# Nanobody design against an actinomycete nucleotidyltransferase

The starting design was a 117-residue nanobody (VHH) that met its target, a nucleotidyltransferase from Actinomycetes, through all three CDR loops. Every structure and binding outcome described here was computed, and nothing was measured experimentally. Residues are numbered sequentially along each chain, without an antibody numbering scheme.

Target sequence, possibly a single domain of the protein: MRATIDGTVIAEAPENDLVKIEGNWYFPPAAVTDGALSQSPTAYTCPWKGAAQYFDVVTPSGTRKDGAWSYPDLKPSAVERVGRDFAGYVAFSPGVTVGD

Starting nanobody: QVQLQESGGGLVEAGGSLRLSCLGSGLTLSYYDVGWFRQAPGKEREFVASIDYFGDTTNYADSVKGRFTISRDNAKNTVYLQMSSLKPEDTAVYYCAGRRDPPPDVWGQGTQVTVSS

Here is the predicted structure of the unmutated complex.
């Protein structure tokens, strides 16, 4: 599984290492290309997952504002309902292609 | 392009029943928390009912508890609001909305429900 934007691979891991939630693939943080993400001050709180951390996606061709997010501090109920701990895992906005 | 379409509204006598439908078009509604909201003329939009992404947690406004039931049918890409024991104060435009990451929420255009005395 690869996350790709503008021909640049920005994350890659085996599908079994990913978590799919609400139709979004979440990558382990170690699977994200070094330097592909820059922290964003954008605030959002999901009612059941908790506070999100947004990132700008940085590629050689430019920067996509708020192109990725993670949940660094999941609500305990979110882990229980999903059946996996995905704290810090990174999901990508629709402008990023996720697939093989 | 409209991605949520409400239907099933109309005129009904007090004490009657209606079933509203929220159809996903061009989106997979089973990925969303889904809610029903309503807005009467001259009033703010208010929450009515919601069903979560997993389909097992529902919430209702106090004014509709025991009378309205929200449900989802993922095979039909549809969320329903079954309304019974309708009252004139239930008269409003009813909207469905979908929420998932990333924002913003997705809204339908609304369906009119009119309850006559």

CDR1 lay beside the target's E22, with the binder's Y31 against it and the like-charged D33 nearby. In CDR2, D52 and D56 formed salt bridges with the target's R81, while F54 rested against R81 and W48. From CDR3, D101 paired with the target's K49 and lay against W69 and Y71.

Each mutant was made from, and compared with, the best design up to that point, called the reference. Changes always name binder residues.

## Y53H

In CDR2, Y53 leaned against the target's E22 and hydrogen-bonded to its backbone. Histidine in its place was predicted to diminish binding. The mutant could not be placed reliably on the target, so its contacts were unknown, though the shorter ring may have failed to reproduce the tyrosine's fit.

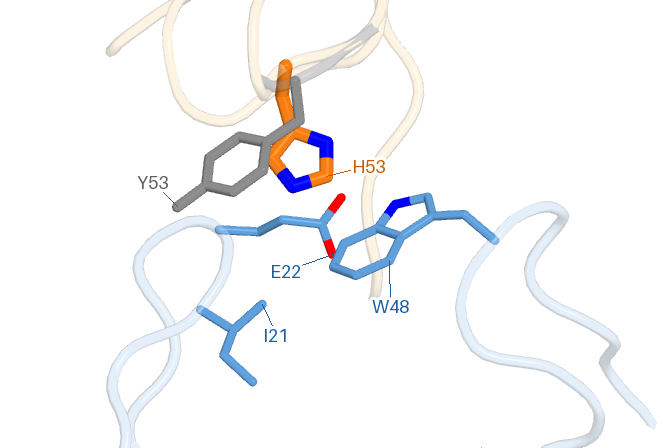
Y53H overlaid on the reference pose near target I21, E22 and W48, with the old side chain gray, the new one orange and target residues blue. The close-ups each come from a single predicted structure, whose polar contacts are dashed; only those that persist from model to model count as bonds in the text.

## Y53G + P103S

This mutant removed the side chain that met the target's E22 and also replaced P103, a CDR3 residue that only grazed target Y44 and Y54. It ranked lower, again without a dependable pose. Glycine and serine both allow more backbone freedom than the residues they replaced, so looser loops may have contributed, but the two effects could not be separated.

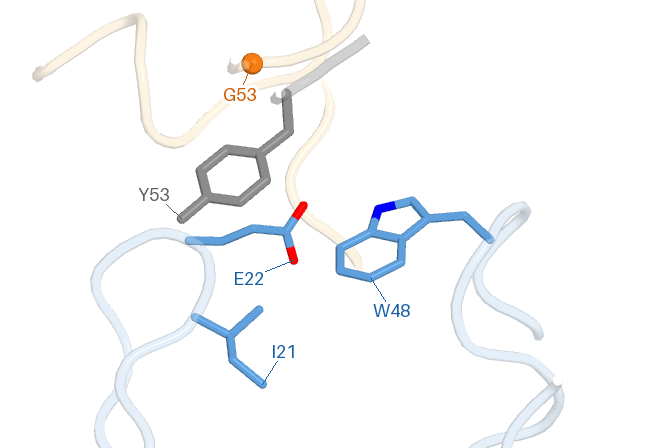
Y53G superimposed on the reference pose, with target I21, E22 and W48.

## Y53K + T57Y + P102I

Before these changes, Y53 met the target's E22, T57 in CDR2 hydrogen-bonded to R81, and P102 in CDR3 rested on W69. The combination was predicted to bind better and became the reference.

K53 formed a salt bridge with E22, Y57 spread across target W48, S77 and R81, and I102 touched both W69 and P94. The pose shifted as well. The binder's Y31 left the target, D33 moved away from E22 to hydrogen-bond with Y44, and both D33 and D52 met P47. Better charge pairing and broader nonpolar contact probably helped, although no single change could be credited from this mutant.

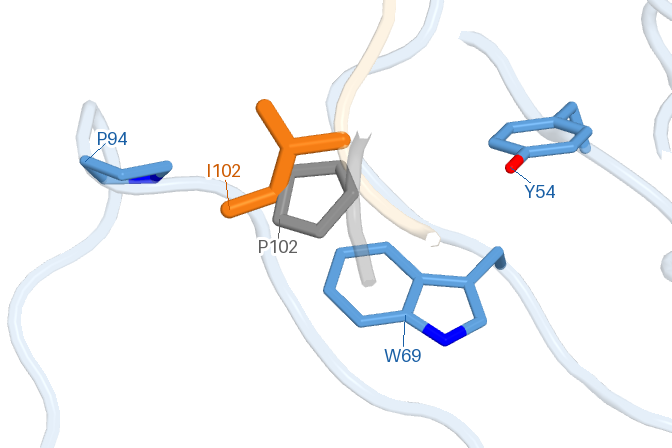
P102I beside target Y54, W69 and P94.

## Y31W + D101E

Y31 in CDR1 now had no consistent contact. D101 in CDR3 formed a salt bridge with the target's K49, hydrogen-bonded to Y71, touched W69 and made a backbone hydrogen bond with target Y54, all close to the like-charged E22. Changing both was predicted to boost binding greatly, and the pair was carried forward.

W31 also made no consistent contact. E101 kept the aspartate's interactions and added close contact with target Y44 and Y71, while the binder's I102 reached S93. Glutamate's extra methylene probably let it fill this aromatic site while still pairing with K49.

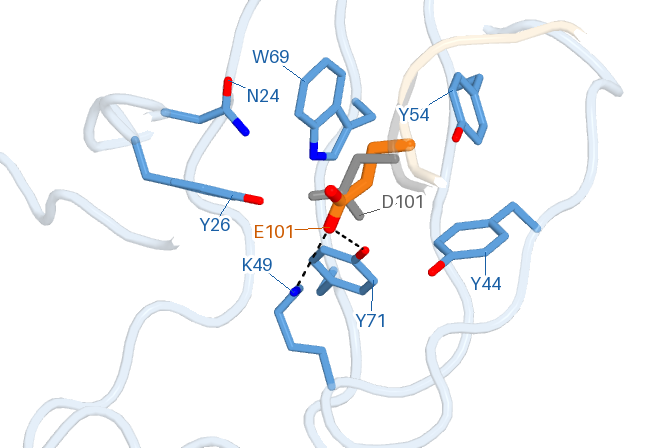
D101E among target N24, Y26, Y44, K49, Y54, W69 and Y71.

## F54E

The binder's F54, in CDR2, only brushed the target's E22 and R81 in this pose. With glutamate there, the design was predicted to bind more tightly and became the new reference. E54 formed a salt bridge with R81, so the likely benefit was the exchange of an underused hydrophobic ring for a complementary charge.

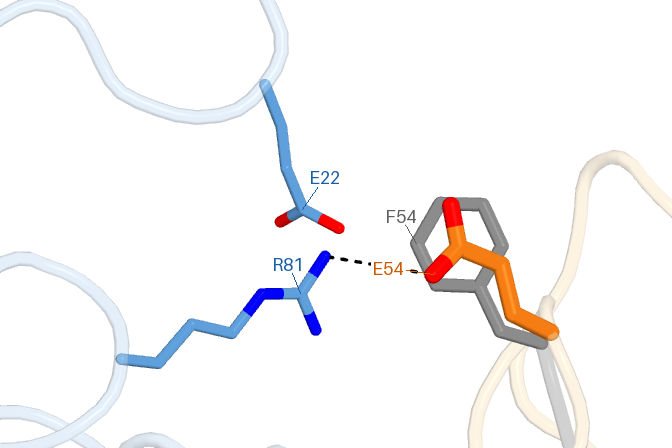
F54E with target E22 and R81.

## E101D

E101 lay among the target's Y44, W69 and Y71 and paired with K49. Shortening it to aspartate was predicted to make binding much weaker. D101 retained the salt bridge and hydrogen bonds but lost close contact with Y44 and Y71, and the binder's I102 came away from S93. Because the charge was unchanged, this pointed to side-chain length, and suggested that D101E had driven the earlier gain alongside Y31W.

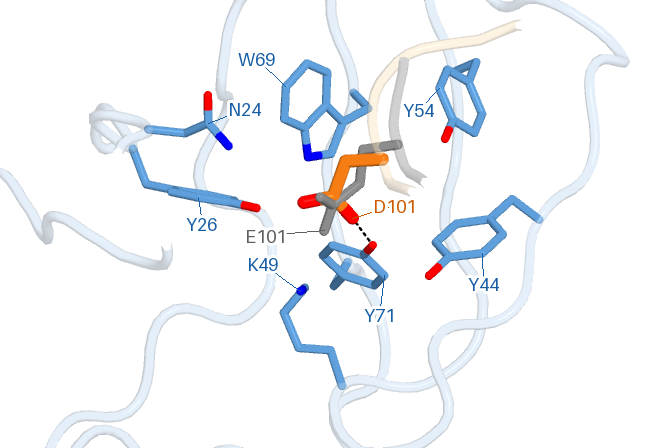
E101D surrounded by target N24, Y26, Y44, K49, Y54, W69 and Y71.

## K53H + E54F

These neighbouring CDR2 residues formed salt bridges, K53 with the target's E22 and E54 with R81. The double mutant ranked lower than the reference. H53 still hydrogen-bonded to E22, but F54 made only glancing contact with R81. The loss of both ion pairs was the likely cost.

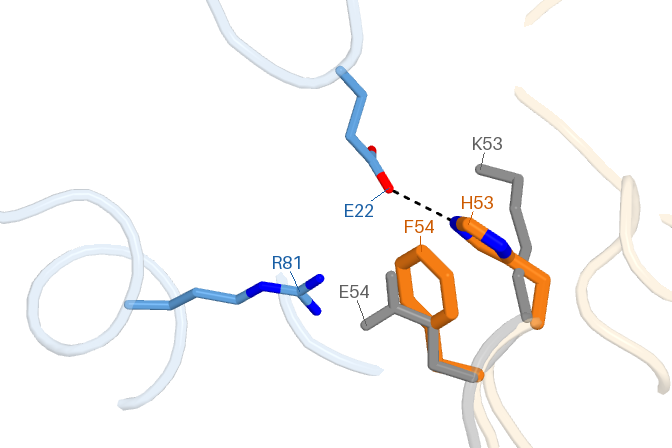
K53H and E54F with target E22 and R81.

## E54F + Y57T

Both positions met the target's R81, E54 through a salt bridge and Y57 as part of a surface that included P47, W48 and S77. Restoring the starting residues was predicted to diminish binding sharply.

F54 settled against E22, while T57 touched W48 and hydrogen-bonded to R81. The binder's D56 took up a salt bridge with R81 and K53 drew closer against E22, but I102 lost S93. The new contacts apparently could not replace the glutamate and the broad tyrosine ring together.

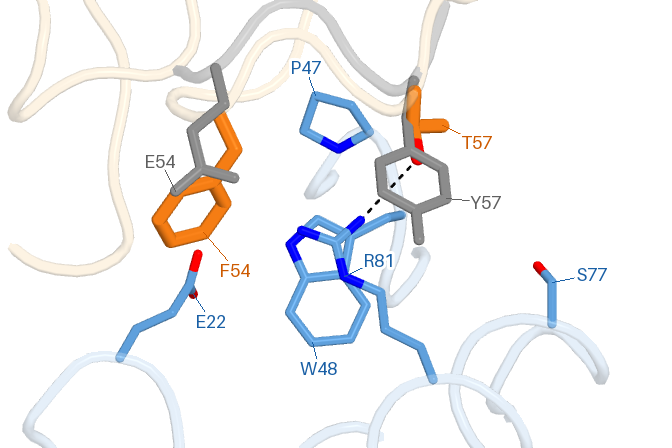
Y57T and E54F near target E22, P47, W48, S77 and R81.

## K53H + E101D

K53 paired with the target's E22, and E101 occupied the aromatic site by K49. This mutant was predicted to bind far worse. H53 merely skimmed E22 and R81. D101 kept its polar contacts and, this time, its contact with Y71, but Y44 was lost, as was the binder's I102 contact with S93. Shortening residue 101 had already been costly alone, so the histidine's share was unclear.

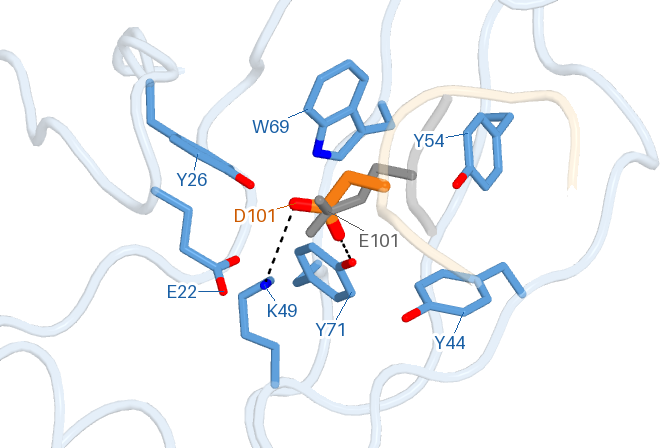
E101D with target E22, Y26, Y44, K49, Y54, W69 and Y71.

## K53H

Here the only change was to the lysine that paired with the target's E22. The mutant ranked far lower. H53 hydrogen-bonded to E22, and the binder's E101 gained a hydrogen bond to Y26, but the salt bridge was gone. Histidine is shorter than lysine and mostly uncharged at neutral pH, which probably made it a poorer partner for the carboxylate. The contacts did not explain why the drop was larger than with K53H + E54F.

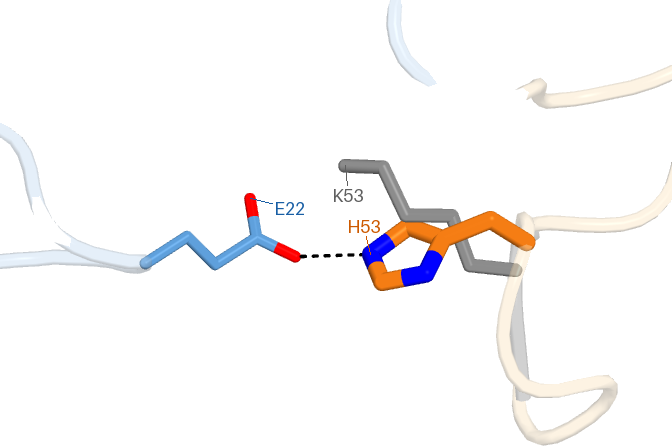
K53H facing target E22.

## D33S + E54F + E101D

D33 in CDR1 hydrogen-bonded to the target's Y44 and touched P47, while E54 paired with R81 and E101 with K49. Changing all three was predicted to weaken binding greatly.

S33 kept P47 but lost the hydrogen bond, and F54 scarcely reached R81. D101 held K49 but again lost Y44, with the binder's I102 leaving S93. Since the other two substitutions were already disfavored, this said little about position 33.

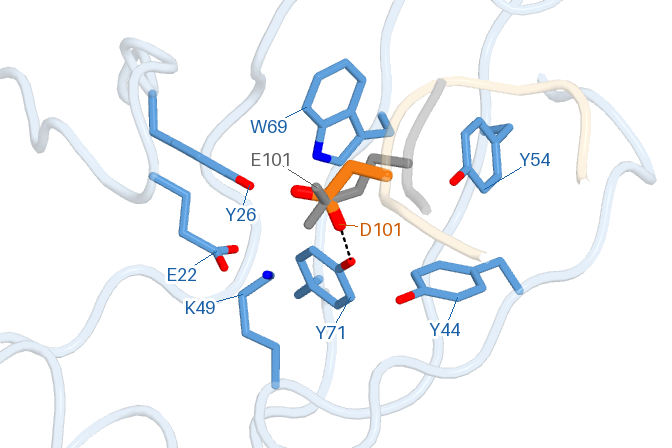
E101D alongside target E22, Y26, Y44, K49, Y54, W69 and Y71.

## R99Y

R99 in CDR3 hydrogen-bonded to the backbone of the target's A43 and lay along Y44. With tyrosine there, the design was predicted to bind much worse.

Y99 kept the Y44 contact but lost the hydrogen bond. The binder's D52 gained contact with W48, whereas E101 lost its packing with Y71 and P103 lost target Y54. The flexible arginine may have anchored CDR3 in a way that a rigid ring could not.

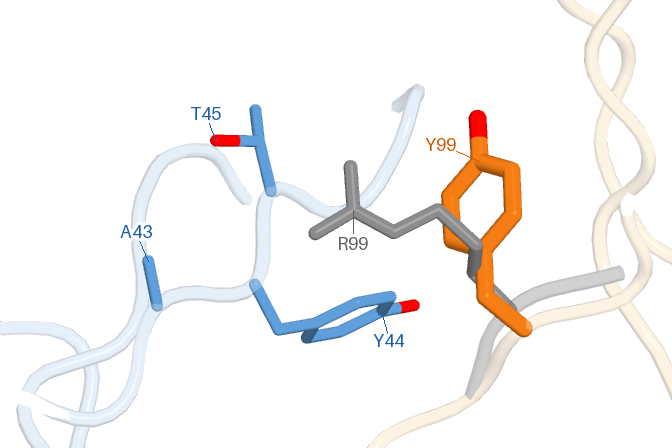
R99Y next to target A43, Y44 and T45.

## Y57L + N59Q + R100L

Y57 covered the target's P47, W48, S77 and R81. N59, also in CDR2, hydrogen-bonded to K75 and the P47 backbone, and R100 in CDR3 lightly touched target Y44 and Y54. The triple mutant ranked far below the reference. Its pose was too uncertain to interpret, so disruption of the CDR2 contacts was only a plausible explanation.

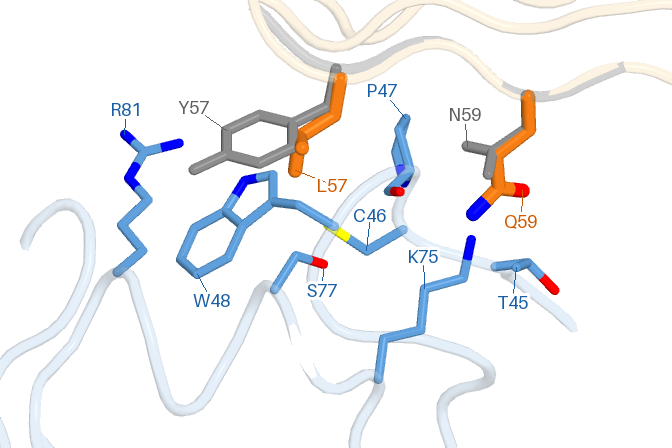
Y57L and N59Q overlaid on the reference pose, with target T45, C46, P47, W48, K75, S77 and R81.

## Y57T

The tyrosine spanning target P47, W48, S77 and R81 was now returned to threonine on its own. Predicted binding was much weaker.

T57 still touched P47 and W48 and hydrogen-bonded to R81, but no longer reached S77. Although the binder's D52 gained W48, N59 lost K75, I102 lost S93 and P103 lost target Y54. These losses extended into CDR3, suggesting that the large ring helped seat the whole nanobody.

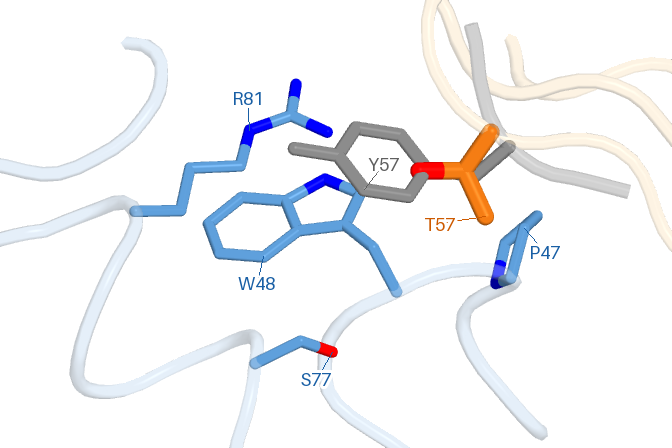
Y57T against target P47, W48, S77 and R81.

## E54D + R99S + E101M

These changes shortened the partner of the target's R81, truncated the arginine that met A43 and Y44, and neutralized the partner of K49. Together they were predicted to diminish binding severely. No reliable pose emerged. Methionine offers length but cannot form a salt bridge, which may have mattered, though any of the three could have contributed.

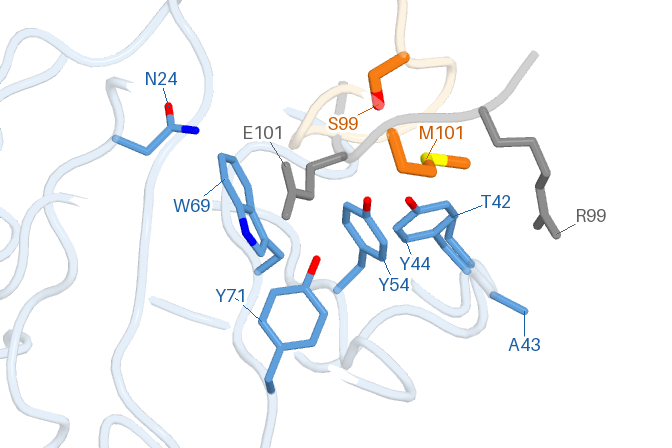
E101M and R99S with target N24, T42, A43, Y44, Y54, W69 and Y71.

## N59Y

N59 linked the target's K75 and the backbone of P47 through hydrogen bonds. The tyrosine mutant ranked much lower. Y59 kept the backbone bond and added ring contact with P47, but K75 was lost, and the binder's I102 slipped from S93. A compact amide apparently suited this polar spot better than added bulk.

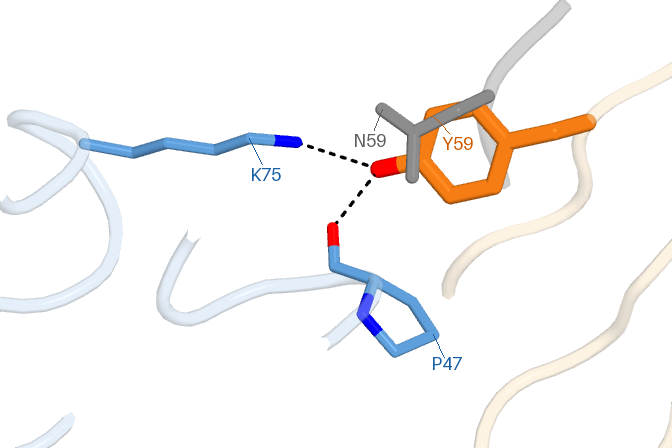
N59Y near target P47 and K75.

## K53F + Y57S

K53 paired with the target's E22, and Y57 lay over P47, W48, S77 and R81. Replacing both was predicted to make binding far weaker, and the mutant had no trustworthy pose. Losing the positive charge and the large ring at position 57 was a likely cause, in keeping with the single changes at those positions.

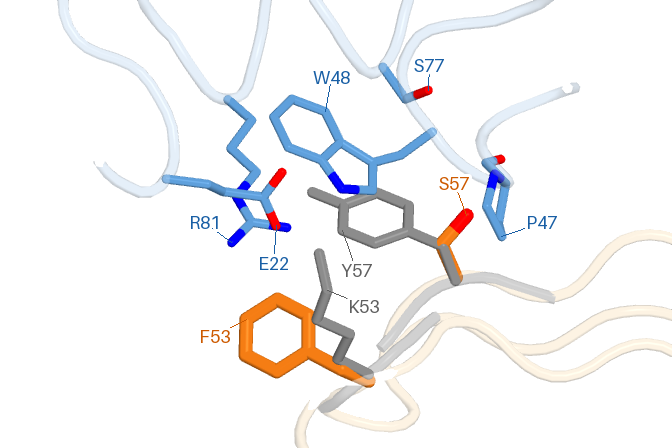
Y57S and K53F superimposed on the reference pose, with target E22, P47, W48, S77 and R81.

## The final design and the target's preferences

The best design was the reference established by F54E, carrying Y31W + Y53K + F54E + T57Y + D101E + P102I. It was predicted to bind far better than the starting nanobody, with a confidently modelled interface.

Final nanobody: QVQLQESGGGLVEAGGSLRLSCLGSGLTLSWYDVGWFRQAPGKEREFVASIDKEGDYTNYADSVKGRFTISRDNAKNTVYLQMSSLKPEDTAVYYCAGRREIPPDVWGQGTQVTVSS

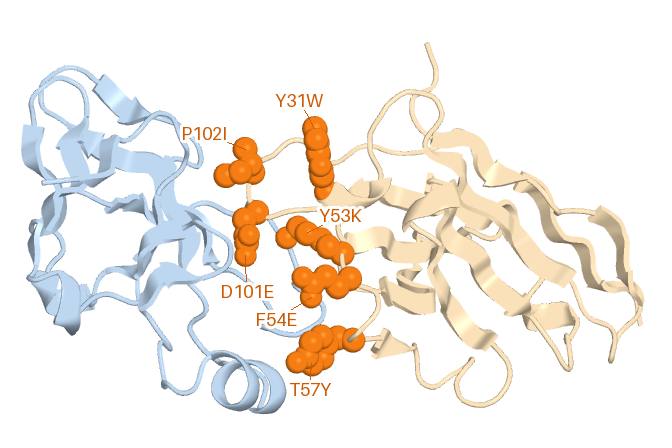
The whole final complex, with the target pale blue, the binder pale orange and side chains that differ from the start shown as orange spheres.

In CDR2, the predictions favored complementary charges, with lysine at binder position 53 for the target's E22 and glutamate at 54 for R81. Position 57 did best with a broad aromatic ring over P47, W48, S77 and R81, and position 59 with a small amide linking P47 and K75.

In CDR3, they favored arginine at 99 against the target's A43 and Y44, and glutamate at 101, long enough to lie among Y44, W69 and Y71 while pairing with K49. The binder's I102 supplied nonpolar contact with W69, S93 and P94, D33 met Y44 and P47, and W31 made no steady contact, but none of these three positions was tested alone.

The predictions argued against histidine at 53, phenylalanine at 54, threonine at 57, tyrosine at 59 or 99, and aspartate at 101. Keeping a hydrogen bond, or even a salt bridge, was often not enough: the favored side chains also had the length and shape to fit the surrounding target surface.